User: The target is a thioredoxin family protein from Cyanophyceae.

Target sequence: MMAMADLSWPALTLITRQGCCLCEGLQERLEALDPAPPLQCVDVDGDAQLQARFGLEVPVLMTASGEVLARVPPRLSGDRLADWLQRSLNSSNSA

Starting minibinder sequence: SLRRRFRRLAREALGSPEAAEEFERAFARVPGAERVFRAALRARSPRELRRLQERMRRLFLAAGLARELSHVLAFFDYLREIHFNSPASD

Expert: All structures and outcomes described here are computed predictions, not laboratory measurements.

User: What happens with arginine in place of the binder's Glu18?

Expert: Computed binding goes up sharply. Glu18, in helix 2, has no steady contact with the target, whereas arginine rests against the target's Cys21, probably helped by its longer reach. Arg18 is carried forward.

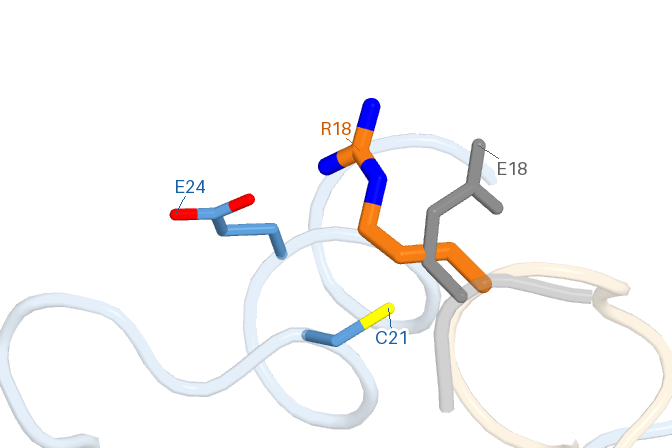
Arginine (orange) in place of the binder's Glu18 (gray), with the target's Cys21 and Glu24 in blue. Each close-up shows one of several predicted models, with close polar atoms joined by dashes; the description keeps to bonds found in a majority of the models.

User: And glycine in place of Glu22, in the same helix?

Expert: This variant ranks far worse than the best design so far. Glu22 only grazes the target's Cys21, yet with glycine the binder has no reliable predicted placement. Glycine may destabilize the helix, so the cost could be structural. Glu22 stays.

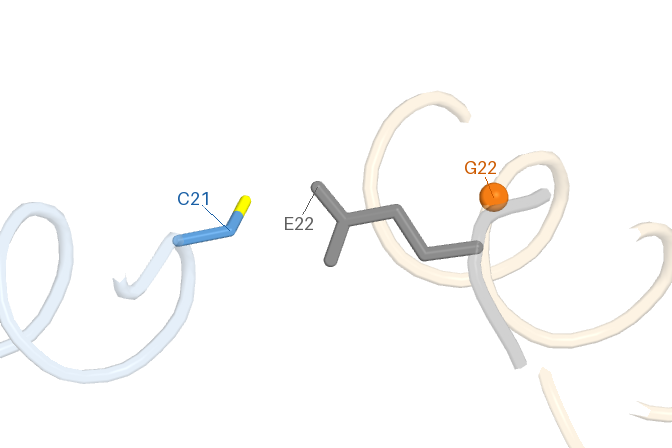
Glycine in place of Glu22, with the target's Cys21.

User: How does tryptophan in place of Glu81 fare?

Expert: Predicted affinity is much lower, so Glu81 is retained. From helix 5, it forms a salt bridge with Arg75 in a target loop. Tryptophan cannot supply that negative charge, which may be why the modelled complex becomes uncertain.

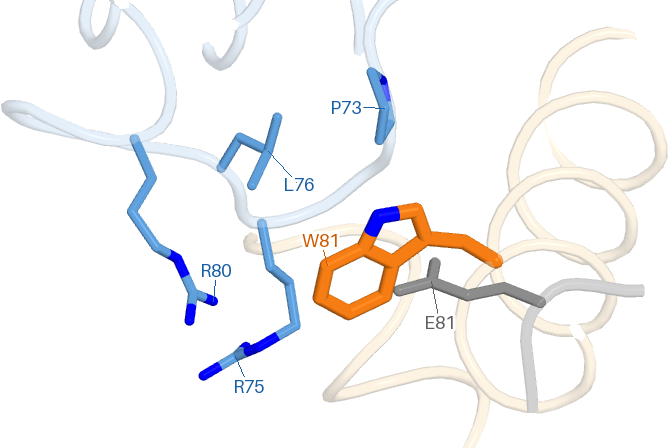
Tryptophan in place of Glu81, with the target's Pro73, Arg75, Leu76 and Arg80.

User: What about valine in place of Leu69?

Expert: It ranks better, and Val69 joins the best design so far. Leucine at this helix 5 position lies against the target's Leu56, while the shorter valine only brushes it here. That lighter contact does not itself explain the gain.

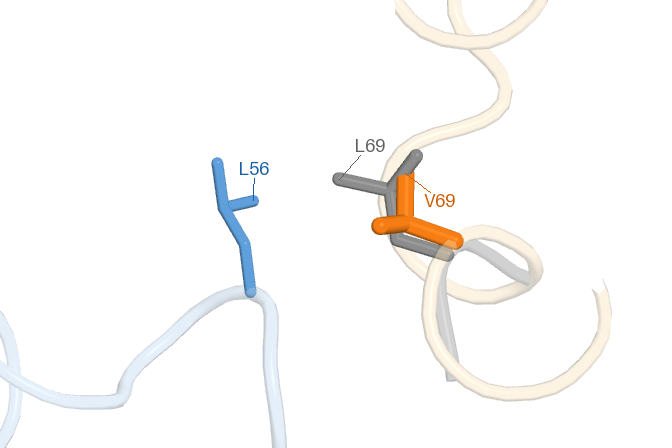
Valine in place of Leu69, with the target's Leu56.

User: What does tyrosine in place of Ala88 do?

Expert: Computed binding is about the same. Neither side chain makes a lasting target contact from this loop near the binder's end, so the design keeps alanine.

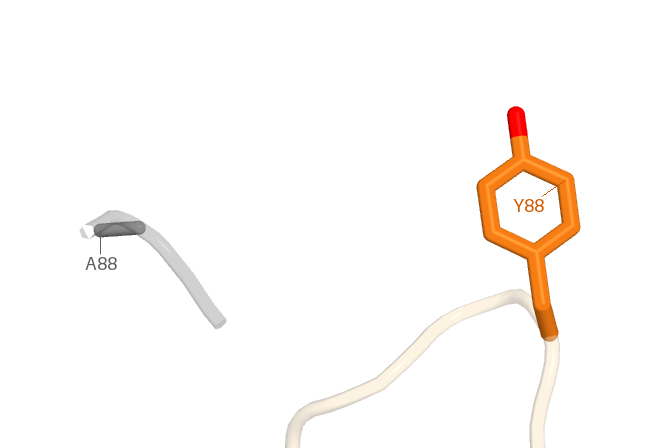
Tyrosine in place of Ala88, with the old binder laid onto the new pose and no target residue close enough to draw.

User: And glutamate in place of Ser89, next door?

Expert: The ranking hardly moves, and serine stays. Its faint contact with the target's Arg80 appears dispensable, since glutamate does about as well without settling against the target.

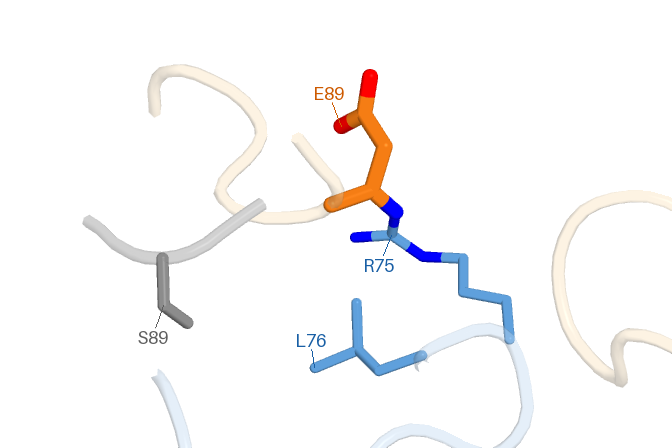
Glutamate in place of Ser89, with the old binder laid onto the new pose and the target's Arg75 and Leu76 shown.

User: What comes of arginine in place of the binder's His71?

Expert: The substitution is predicted to weaken binding greatly and is set aside. His71, in helix 5, sits against the target's Leu22; with arginine, no dependable binding arrangement emerges. A compact ring plausibly suits that hydrophobic neighbour better than a long, charged chain.

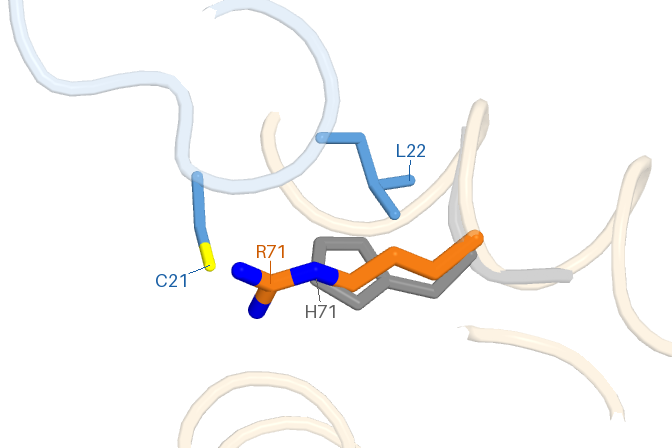
Arginine in place of His71, laid onto the earlier design's pose, with the target's Cys21 and Leu22.

User: How about tryptophan in place of Arg18?

Expert: Computed binding goes down steeply. In the best design so far, Arg18 both touches the target's Cys21 and forms a salt bridge with its Glu24. Tryptophan keeps only the Cys21 contact, suggesting that packing alone is no substitute for arginine, which stays.

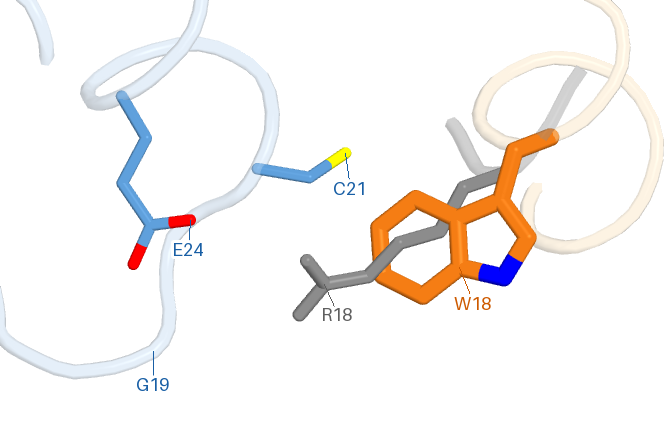
Tryptophan in place of Arg18, with the target's Gly19, Cys21 and Glu24.

User: What happens with threonine in place of Tyr78?

Expert: The variant ranks worse, so tyrosine remains. Tyr78, in helix 5, lies against the target's Arg75, which threonine scarcely reaches. The broad aromatic ring probably gives that long side chain more surface to rest on.

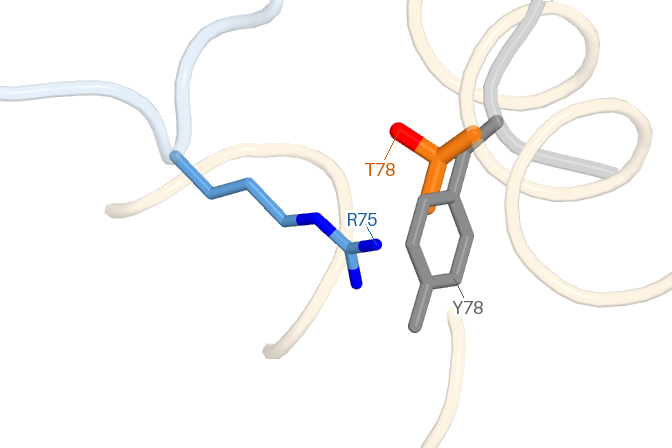
Threonine in place of Tyr78, with the target's Arg75.

User: And glutamate in place of Arg18, now that Val69 is present?

Expert: Predicted affinity is lower. Glutamate does contact the target's Cys21 here, but cannot pair with its Glu24. Both replacements for Arg18 lose that salt bridge, which points to a role for positive charge, though it does not explain why tryptophan costs more. Arg18 is kept.

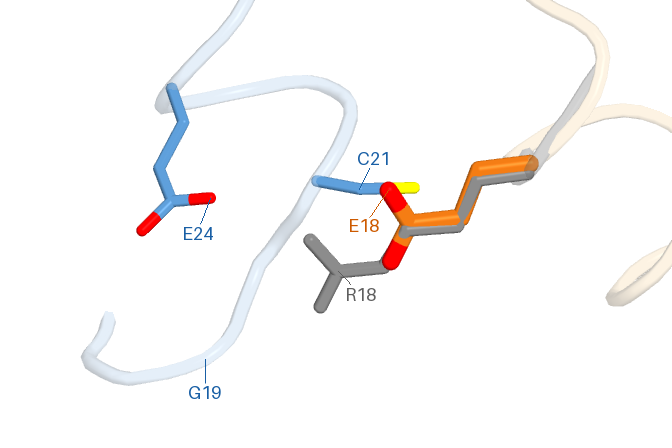
Glutamate in place of Arg18, with the target's Gly19, Cys21 and Glu24.

User: What about arginine in place of Ser89?

Expert: Predicted affinity is essentially unchanged. Serine's light touch on the target's Arg80 disappears, and arginine finds no steady partner. Neither charge seems to matter at this loop position, so Ser89 stays.

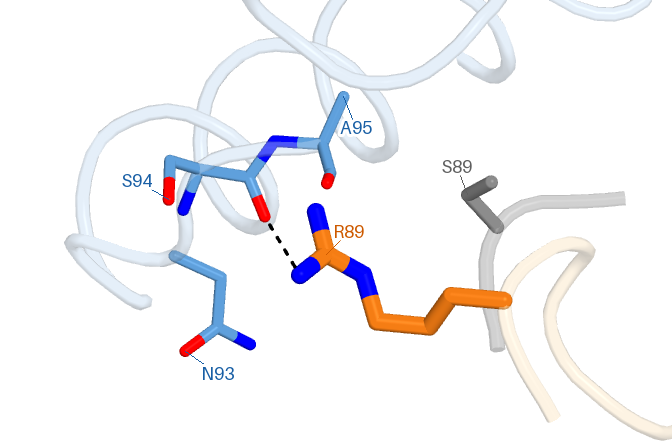
Arginine in place of Ser89, with the old binder laid onto the new pose and the target's Asn93, Ser94 and Ala95 shown.

User: How does asparagine in place of Leu73 fare?

Expert: It is predicted to strengthen binding. Both residues lean on the target's Arg71 from helix 5, but asparagine adds a hydrogen bond to the backbone of the target's Leu56. A salt bridge also appears between the binder's Arg57, in helix 4, and the target's Glu57. A short amide seems well suited to the exposed backbone of this target loop, and either new contact may contribute. Asn73 is carried forward.

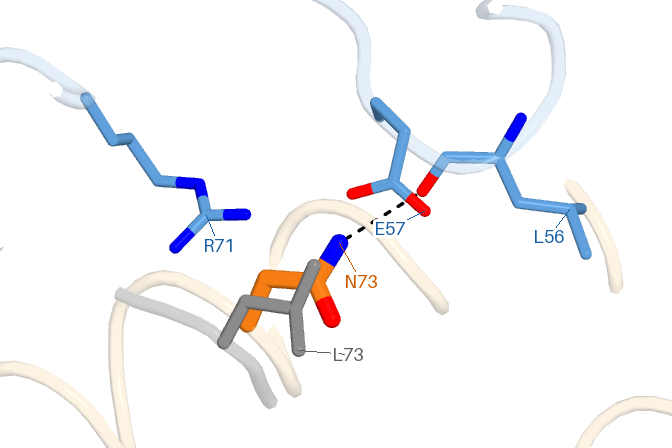
Asparagine in place of Leu73, with the target's Leu56, Glu57 and Arg71.

User: What does phenylalanine in place of Ala19 do?

Expert: Computed binding goes down. Ala19, in helix 2, just skims the target's Cys21 and Leu22, and phenylalanine presses against both. However, the binder's Leu14 and Arg18 lose their packing against Leu22 and Cys21 respectively, and its Ser70 loses a hydrogen bond to the backbone of the target's Val58. The ring may be crowding out its neighbours. Alanine stays.

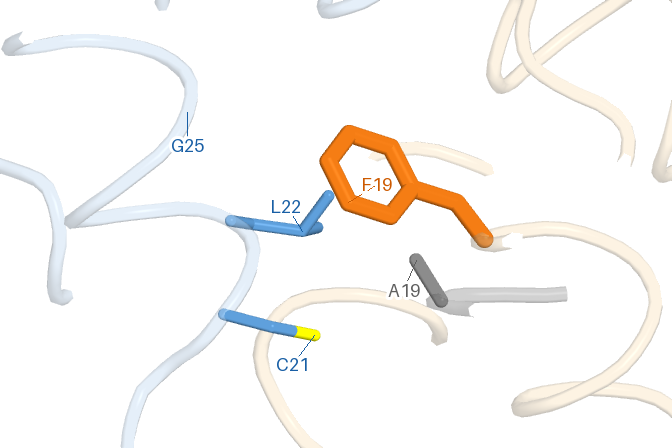
Phenylalanine in place of Ala19, with the target's Cys21, Leu22 and Gly25.

User: And isoleucine in place of Ala13?

Expert: This one ranks far worse and is dropped. From helix 1, either residue makes only glancing contact with the target's Pro74 and Arg75, but the hydrogen bond from the binder's Ser70 to the target's Val58 is lost. Extra bulk might disturb the binder's own packing; the contacts do not explain so large a fall.

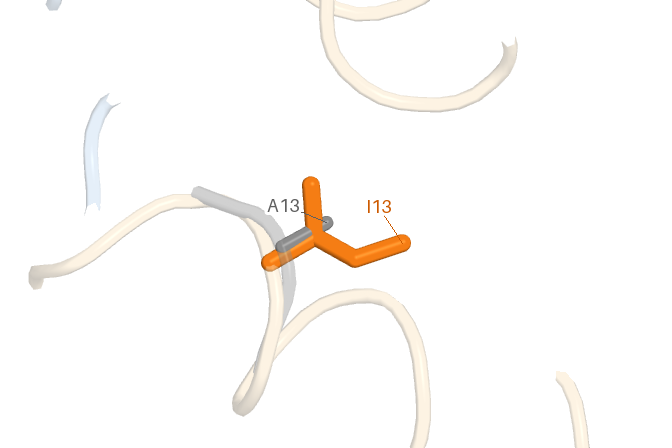
Isoleucine in place of Ala13, with no target residue close enough to draw.

User: What about glutamate in place of Arg5?

Expert: Computed binding holds roughly level, and Arg5 remains. Neither residue steadily engages the target from this spot in helix 1. The binder's Ser70 again loses its hydrogen bond, so that loss alone probably does not account for the results at positions 13 and 19.

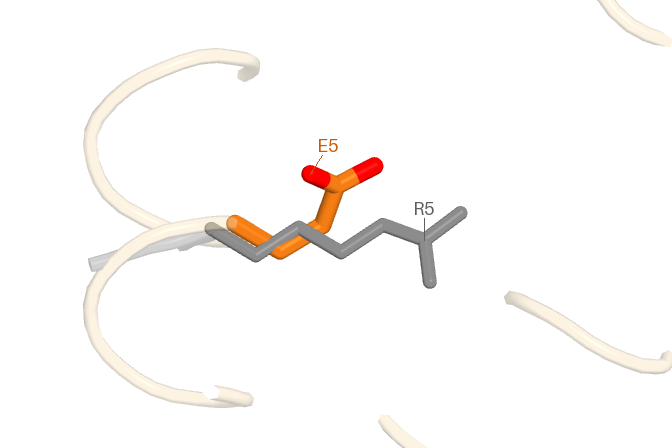
Glutamate in place of Arg5, with no target residue near enough to show.

User: What happens with arginine in place of Asn73?

Expert: Predicted affinity is far lower, so asparagine stays. Asn73 bonds to the backbone of the target's Leu56 and rests on its Arg71, whereas the arginine variant cannot be placed with confidence. Leucine and asparagine both fit here, so arginine may be too long or be repelled by Arg71.

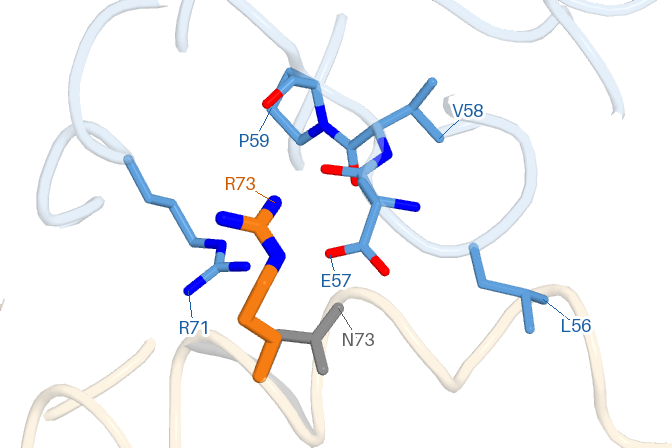
Arginine in place of Asn73, laid onto the earlier design's pose, with the target's Leu56, Glu57, Val58, Pro59 and Arg71.

User: Which design ranks best overall?

Expert: The one with arginine in place of Glu18, valine in place of Leu69 and asparagine in place of Leu73. It ranks far better than the start, and its interface is predicted with confidence.

Its sequence: SLRRRFRRLAREALGSPRAAEEFERAFARVPGAERVFRAALRARSPRELRRLQERMRRLFLAAGLAREVSHVNAFFDYLREIHFNSPASD

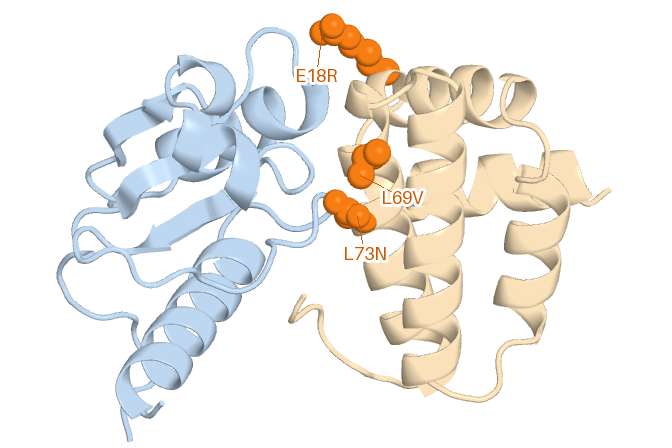
The whole final complex, with the target pale blue, the binder pale orange and the side chains that differ from the start as orange spheres.

User: What does this target want from a binder?

Expert: The predictions favor complementary charges around closely fitted packing. At the target's helical patch, they favor arginine at binder position 18, reaching both Cys21 and Glu24. The binder's Glu22 also rests on that cysteine, while its Leu14 and His71 cover the target's Leu22.

Along the target's loop from Leu56 to Val58, the binder's Leu61 and Val69 supply hydrophobic contact, its small polar Ser70 and Asn73 bond to the backbone, and its Arg57 pairs with the target's Glu57. Further along helix 5, the acidic Asp77 and Glu81 meet the target's Arg71 and Arg75, the aromatic Tyr78 supports that same Arg75, and Ala74 sits against the target's Pro74. The roles of binder positions 14, 57, 61, 70, 74 and 77 rest on modelled contacts alone.

In the binder, the predictions disfavor bulk at positions 13 and 19, glycine at 22, arginine at 71 or 73, and giving up the ring at 78 or the salt bridges at 18 and 81. The substitutions at positions 5, 88 and 89, which have little or no target contact, make little difference to computed binding.